The binder covers a mixed surface on a Knr4/Smi1-like domain-containing protein from Ruegeria: a strand region rich in acidic side chains, helices bearing hydrophobic patches, and the neighbouring loops. All structures and binding outcomes described here are computed rather than measured.

Target sequence: MPATDEELRALIARMLDRKAEYETLKFDEPFERPNPGPAAEDDLRRAESLIGKPLPVDLRRFLSIRDGFDYMDGRAKILGAGEYGARWVVEAMDAMDELFTEFAAHNPLRHGAFPVMVGEDSRPMVLYEIPAGGGAGEYVEYDWVEEIDRYASLVDWLESDLAVVEVLIDRELNGTEEG

Starting binder, a 64-residue minibinder: MKYVKVLINIRPPKKEVDVRVRVVDGGFEVETDDEFILSLINDEDRYDVWFDESSDTLNIVRIG

Here is the predicted structure of the unmutated complex.
Amino acid sequence: MPATDEELRALIARMLDRKAEYETLKFDEPFERPNPGPAAEDDLRRAESLIGKPLPVDLRRFLSIRDGFDYMDGRAKILGAGEYGARWVVEAMDAMDELFTEFAAHNPLRHGAFPVMVGEDSRPMVLYEIPAGGGAGEYVEYDWVEEIDRYASLVDWLESDLAVVEVLIDRELNGTEEG
Amino acid sequence: MKYVKVLINIRPPKKEVDVRVRVVDGGFEVETDDEFILSLINDEDRYDVWFDESSDTLNIVRIG
């Protein structure tokens, strides 16, 4: 079931809050993130042109609320709409194309997958992948060339990430007391 | 060594994994032939790894 705009905004605000709490507990201060506004429509259209297909509806909604998310998972970020043609992204995707080709049985980038989250050294990475027979695509998370998980929707992925953050917060509060 | 449940980022791995753990003084030892699991547990900069004795679960969780 797709989230409303208000539900998505609330989820993003909670993610920012809980990630900041974790970062303060773990690293003594939260990471400095830009707080971007909505992606410009021109940037969204340019991203779709570069990808060669429309952005998934849920990703387009997310970017229309917040144009990217720095430190989404460590140094990995959800790309802003204007970043799809950026040199560092193109270079990261070229590098991952070579790695998938050399080390994996299947190269999703050769089957129309495109990046949603890109990390330092391309780890971790989330691609949007549409199955060969068509139908709804999925958000697929990789560490290097290995699939870690896949999600039917953006909200499913974001909620899973938030659940991980909550576990990490609990470990900092309770693991320290136990250790 | 005993066979344990494995969770990556609080969810089971996408493929079956064969991982054993032995509790030792001050920690635990992990034995597996799975090269991907080994790559995660050895990457201390990216993953926090702990063993929950109450549930016989090896947790591998990416840290920010």

Each candidate edits the current lead, initially the starting binder. Edited residues always belong to the binder, and the partners they contact belong to the target.

## Candidate 1

For binding to the target, Lys14→Arg/Phe36→Asp/Gly64→Ala is predicted to be very harmful. No reliable bound model emerges. In the lead, Phe36 lies on the binder's helix against target Asp143 and Glu146, which could repel an aspartate. Arg14 also keeps a positive charge at a position near target Arg150.

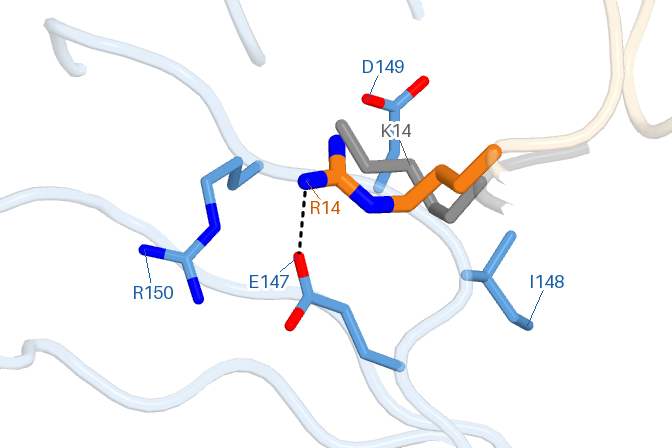
Lys14→Arg beside target Glu147, Ile148 and Arg150, with the old side chain gray, the new one orange and target residues blue. Only one of the repeated predictions is pictured each time, with dashes for its possible hydrogen bonds; a bond that most other predictions lack is treated as absent in the text.

## Candidate 2

Incorporating Phe36→Gln/Arg46→Leu/Arg62→Lys is expected to reduce affinity sharply. Leu46 loses the loop's salt bridge to target Asp121, and Lys62 keeps Asp73 but trades Glu141 for Asp161. Gln36 gains a hydrogen bond to the Glu147 backbone, apparently too little to compensate.

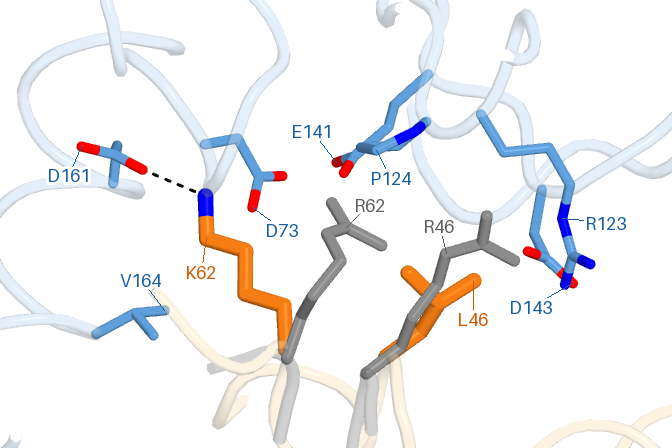
Arg62→Lys and Arg46→Leu with target Asp73, Arg123, Glu141 and Asp161.

## Candidate 3

In the Ile10→Phe/Arg62→Glu/Gly64→Asp variant, the binder's predicted hold is far weaker. Its placement is uncertain. Glu62 reverses a charge that pairs with target Asp73 and Glu141, and phenylalanine may be too bulky where Ile10 meets Ala163, Val164 and Val167.

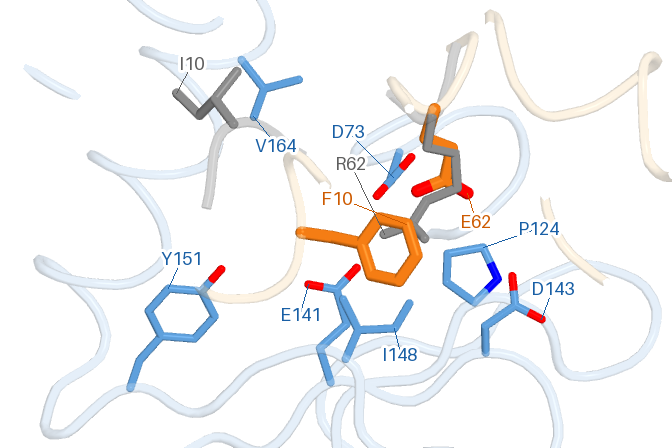
Arg62→Glu and Ile10→Phe, overlaid on the lead's pose, with target Asp73, Glu141 and Val164.

## Candidate 4

Arg11→His/Phe36→Lys/Arg62→Trp is predicted to be very damaging to binding. The complex cannot be modelled with confidence. The likely cost is the loss of salt bridges, from Arg11 to target Asp149 and from Arg62 to Asp73 and Glu141.

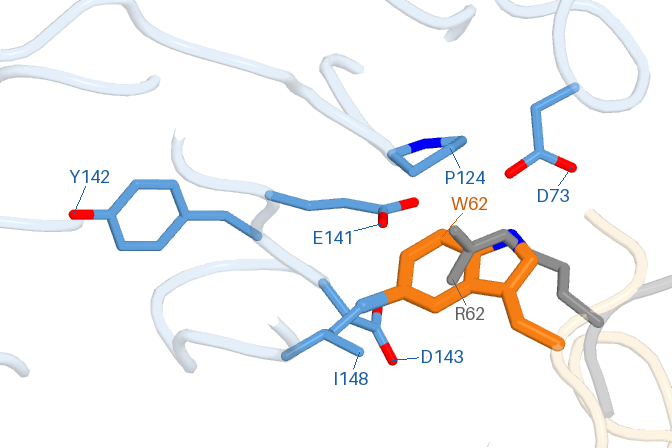
Arg62→Trp with target Asp73, Pro124 and Glu141.

## Candidate 5

Incorporating Phe36→Leu/Asp48→Gln/Ile63→Thr is expected to boost affinity. Leu36 keeps target Glu146 and reaches hydrophobic Ile148 in place of Asp143. Gln48, on a binder strand, exchanges a salt bridge with Arg171 for a hydrogen bond to Tyr22. Where Ile63 only grazed the target, Thr63 rests against Phe27 and hydrogen-bonds through its backbone to Tyr22. The credit cannot be divided, and all three edits pass into the new lead.

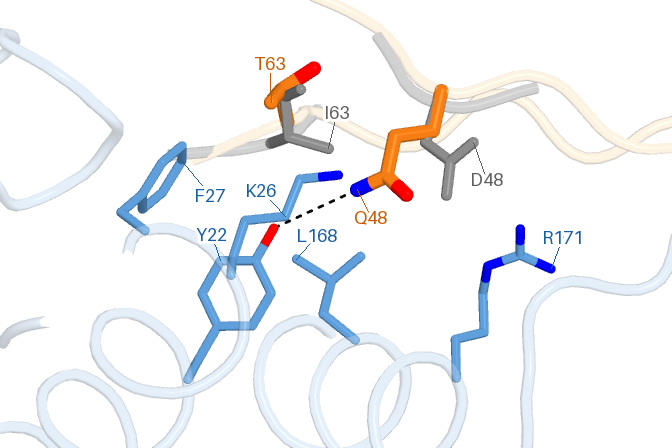
Ile63→Thr and Asp48→Gln with target Tyr22, Phe27 and Arg171.

## Candidate 6

In the Ile10→Gln/Leu40→Lys/Gly64→Asp variant, the modelled hold on the target is much weaker. There is no dependable pose. Polar glutamine probably suits the Ala163, Val164 and Val167 patch less well than isoleucine, and Asp64 adds negative charge near target Asp73.

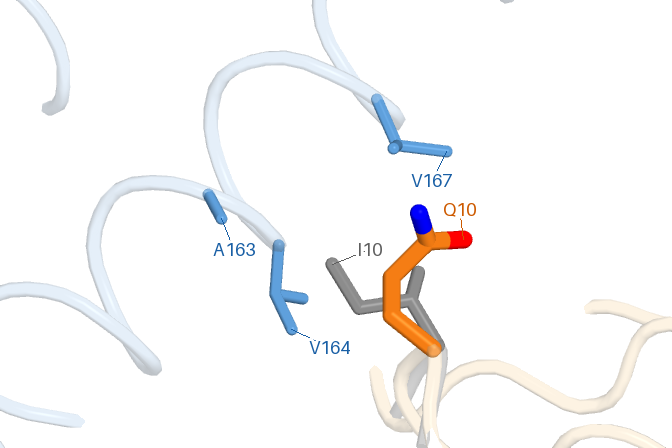
Ile10→Gln with target Ala163, Val164 and Val167.

## Candidate 7

For binding, Leu36→Thr/Trp50→Tyr/Glu53→Asn is predicted to be harmful. Thr36 hydrogen-bonds to target Glu146 but no longer reaches Ile148. Tyr50 preserves the packing against Arg171, while Asn53 loses contact with Gly179. The bond from binder Gln48 to Tyr22 also disappears, so the cause may lie in several places.

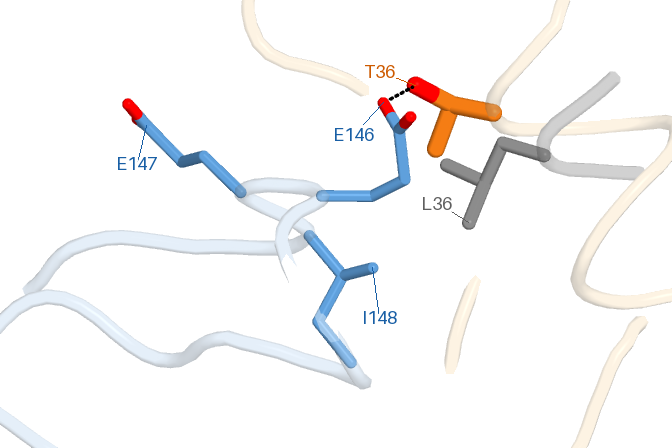
Leu36→Thr with target Glu146, Glu147 and Ile148.

## Candidate 8

Incorporating Trp50→Asn/Val61→Phe/Gly64→His is expected to cut affinity steeply. No convincing bound arrangement results. Asparagine lacks the broad ring that Trp50 lays against target Arg171, and the larger Phe61 and His64 may crowd Leu168 and the Asp73–Gly74 loop, respectively.

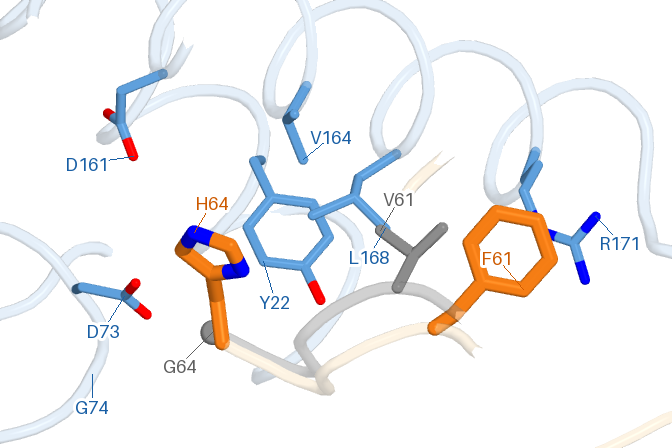
Gly64→His and Val61→Phe with target Asp73, Gly74 and Leu168.

## Candidate 9

In the Lys14→Asn/Arg46→His/Tyr47→Ile variant, the predicted hold is far weaker. Asn14 removes a like-charge pairing with target Arg150 and hydrogen-bonds to Glu147. However, His46 and Ile47 make no lasting contact, whereas in the current lead Arg46 forms a salt bridge with Asp143 and Tyr47 hydrogen-bonds to it. Those losses plausibly dominate.

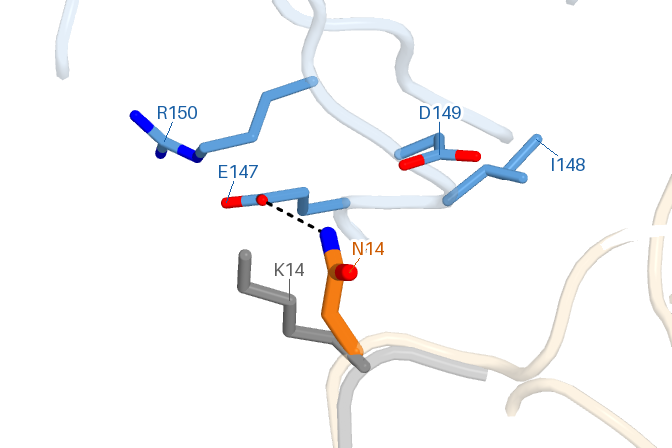
Lys14→Asn with target Glu147 and Arg150.

## Candidate 10

Ile10→Met/Arg46→Lys/Arg62→Ser is computed to be very harmful to binding. Met10 retains only Val167 of the target's hydrophobic patch. Lys46 loses the Asp143 salt bridge while staying near positive Arg123. Short, neutral Ser62 merely brushes Asp73, giving up the salt bridges that Arg62 makes with Asp73 and Asp161 in this lead.

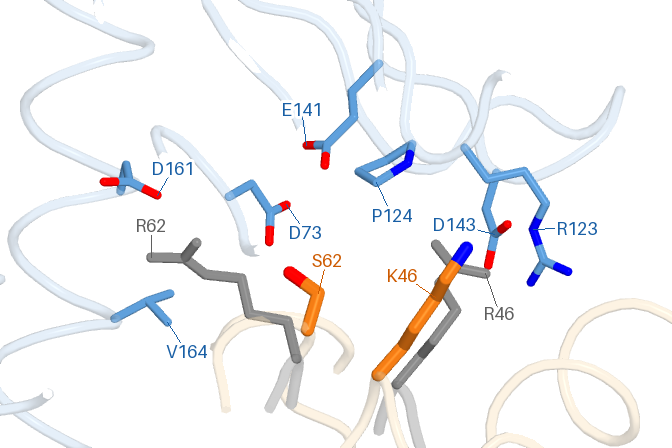
Arg62→Ser and Arg46→Lys with target Asp73, Arg123, Asp143 and Asp161.

## Candidate 11

Incorporating Arg11→Tyr/Leu36→Ile/Glu53→Trp should, by prediction, greatly reduce affinity. The binder finds no clear placement. Tyrosine cannot replace the salt bridge from Arg11 to target Asp149, though the altered branching at position 36 or added bulk near Gly179 could also matter.

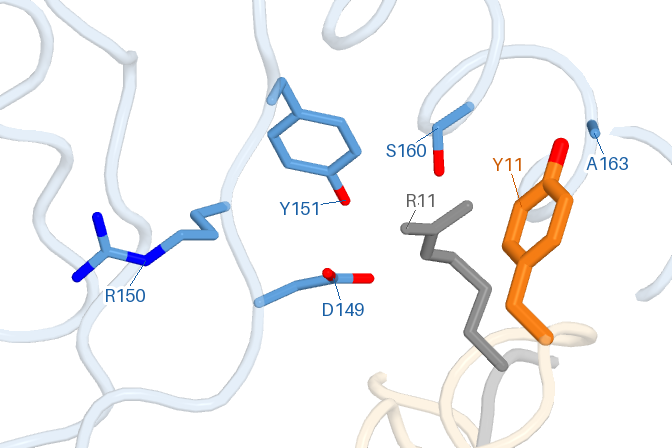
Arg11→Tyr with target Asp149, Arg150 and Tyr151.

## Candidate 12

In the Lys14→Ile/Phe28→Tyr/Leu40→Met variant, the binder's predicted hold is stronger. Ile14 sheds the positive charge near target Arg150 and settles against Ile148 and Asp149. Met40 also reaches Ile148, where Leu40 lay against Asp143. Tyr28 contacts Gly179, whereas Phe28 only skimmed Glu178. Closer hydrophobic cover of Ile148 is a plausible explanation, though no edit is tested alone. This candidate becomes the current lead.

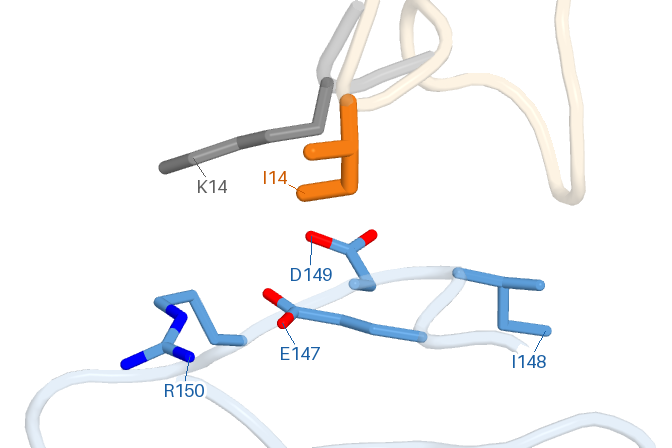
Lys14→Ile with target Ile148, Asp149 and Arg150.

## Candidate 13

For binding to the target, Arg11→Ala/Tyr47→Phe/Arg62→Lys is predicted to be highly detrimental. Ala11 loses the salt bridge to target Asp149, and Phe47 lacks the hydroxyl that bonded to Asp143. Lys62 still pairs with Asp73 and Asp161 but misses arginine's hydrogen bond to the Met72 backbone. Even conservative replacements can remove specific polar contacts.

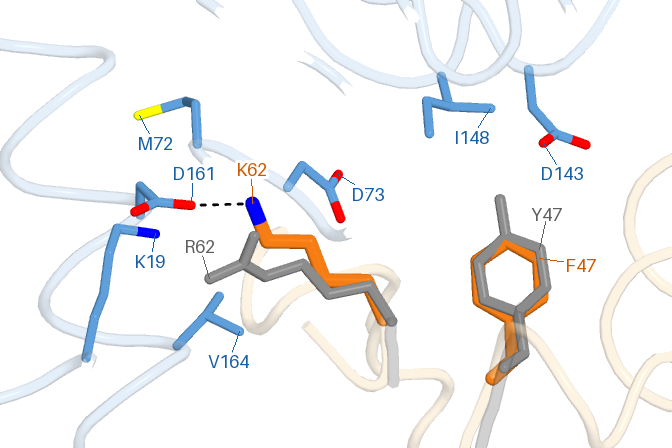
Arg62→Lys and Tyr47→Phe with target Met72, Asp73, Asp143 and Asp161.

## Candidate 14

Incorporating Leu36→Lys/Val49→Glu/Arg62→Phe is expected to lower affinity drastically. No trustworthy pose is obtained. Phe62 cannot pair with the target's aspartates, Lys36 brings charge to a position touching Ile148, and Glu49 may be repelled by Glu178.

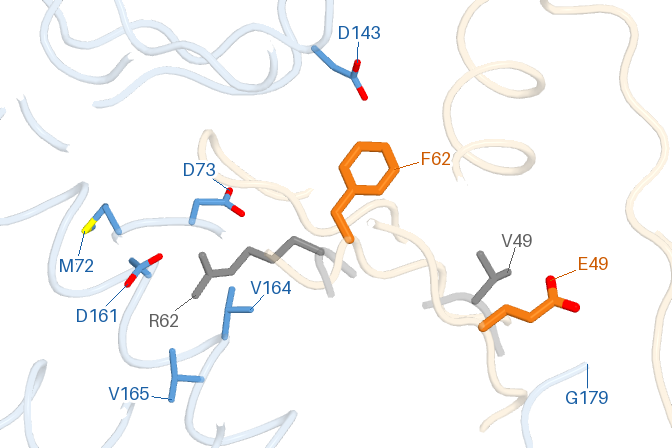
Arg62→Phe and Val49→Glu, overlaid on the lead's pose, with target Asp73, Asp161 and Gly179.

## Candidate 15

In the Ile14→Asn/Gln48→Leu/Thr63→Met variant, the modelled hold is weaker. Asn14 swaps packing against target Ile148 and Asp149 for a hydrogen bond to Glu147. Leu48 leans on Arg171, and Met63 makes only glancing contacts, losing Phe27. Neither hydrogen-bonds to Tyr22, which may account for part of the decline.

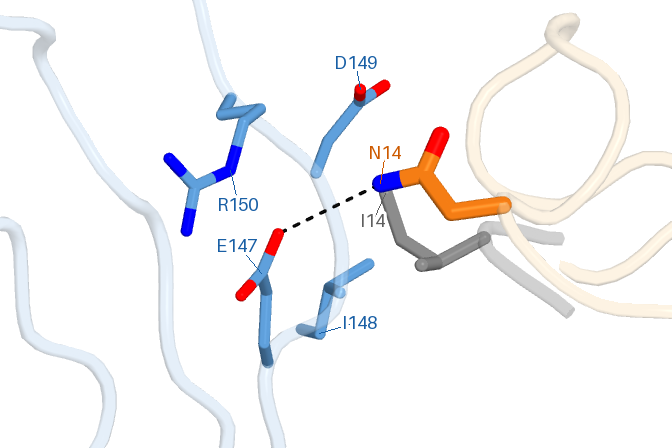
Ile14→Asn with target Glu147, Ile148 and Asp149.

## Candidate 16

Ile14→Ala/Leu36→Phe/Arg46→Gln is predicted to harm binding severely. Small Ala14 and the restored Phe36 both lose target Ile148, consistent with a need for well-fitted aliphatic side chains there. Gln46 also gives up the Asp73 salt bridge and Pro124 packing that Arg46 provides in this lead.

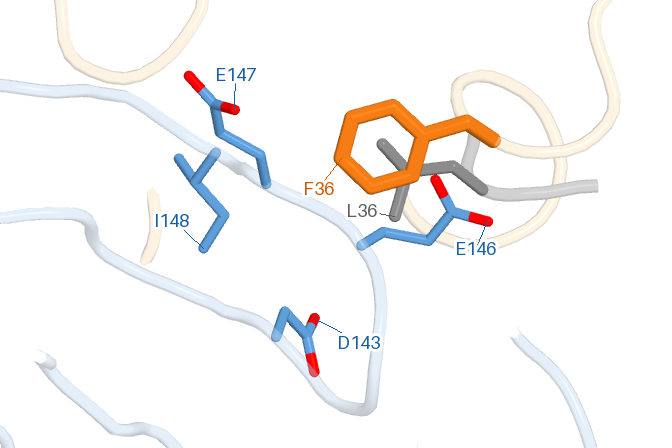
Leu36→Phe with target Asp143, Glu146 and Ile148.

## Candidate 17

Incorporating Tyr28→Phe/Met40→Gln/Thr63→Ile is expected to reduce affinity markedly. The binding geometry is unresolved. Gln40 puts a polar amide where methionine covers target Ile148, and the other edits restore residues that previously had little contact. The lead's contacts do not fully explain so large a drop.

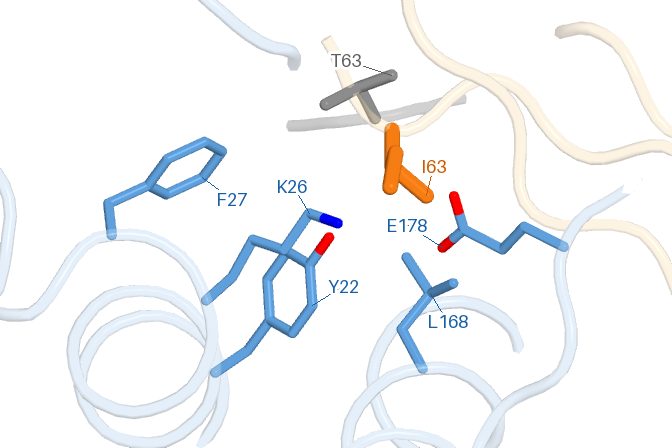
Thr63→Ile, overlaid on the lead's pose, with target Tyr22, Lys26 and Phe27.

## Candidate 18

In the Arg46→Asn/Gln48→Arg/Arg62→Gln variant, the predicted hold is far weaker. No credible complex forms in the model. The edits neutralize the binder arginines that pair with target Asp73, while Arg48 replaces a partner of Tyr22 and may be repelled by Arg171.

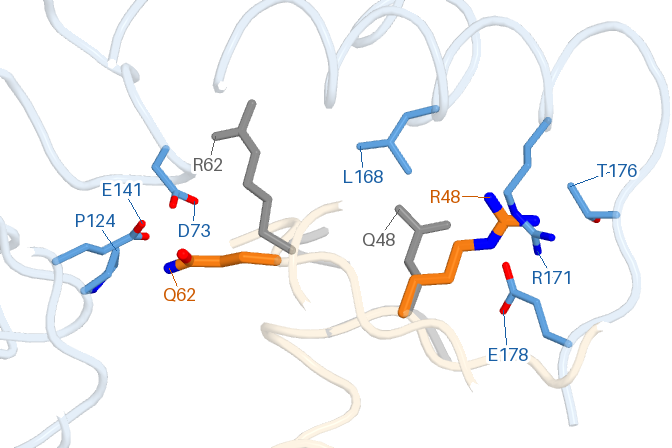
Arg62→Gln and Gln48→Arg, overlaid on the lead's pose, with target Asp73 and Arg171.

## What the target wants

The best design is candidate 12, carrying Lys14→Ile/Phe28→Tyr/Phe36→Leu/Leu40→Met/Asp48→Gln/Ile63→Thr. Its predicted binding is far better than the starting binder's, and its interface is modelled with confidence.

Final binder: MKYVKVLINIRPPIKEVDVRVRVVDGGYEVETDDELILSMINDEDRYQVWFDESSDTLNIVRTG

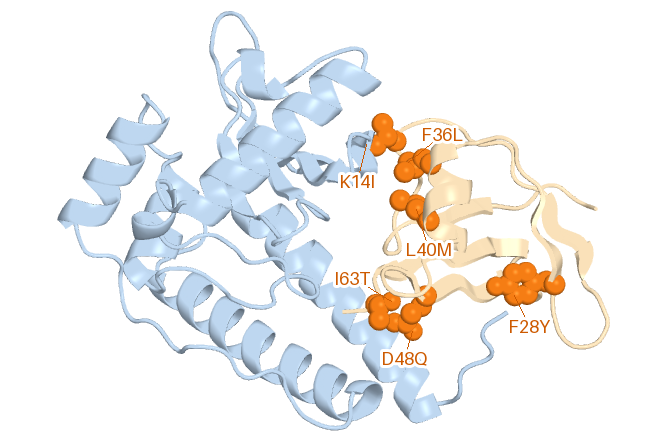
The final complex, with the target pale blue, the binder pale orange and the side chains that differ from the start as orange spheres.

Because edits always come in groups, preferences at single positions are inferences. The predictions favor aliphatic side chains around target Ile148, supplied by binder Ile14, Leu36 and Met40. On the target's hydrophobic helical face, they favor binder Ile10 against Ala163, Val164 and Val167, Val61 against Leu168, and the ring of Trp50 against Val167 and Arg171.

At the target's acidic residues, they favor binder Arg11 for Asp149, Arg46 for Asp73, Arg62 for Asp73 and Asp161, and the Tyr47 hydroxyl for Asp143. At the edges, neutral polar Gln48 and Thr63 engage target Tyr22, Tyr28 meets Gly179, and Gly64 bonds backbone to backbone with target Gly74.

The predictions argue against replacing those arginines, even with lysine, placing acidic groups beside the target's carboxylates, putting polar or very small side chains on its hydrophobic patches, and enlarging binder Gly64.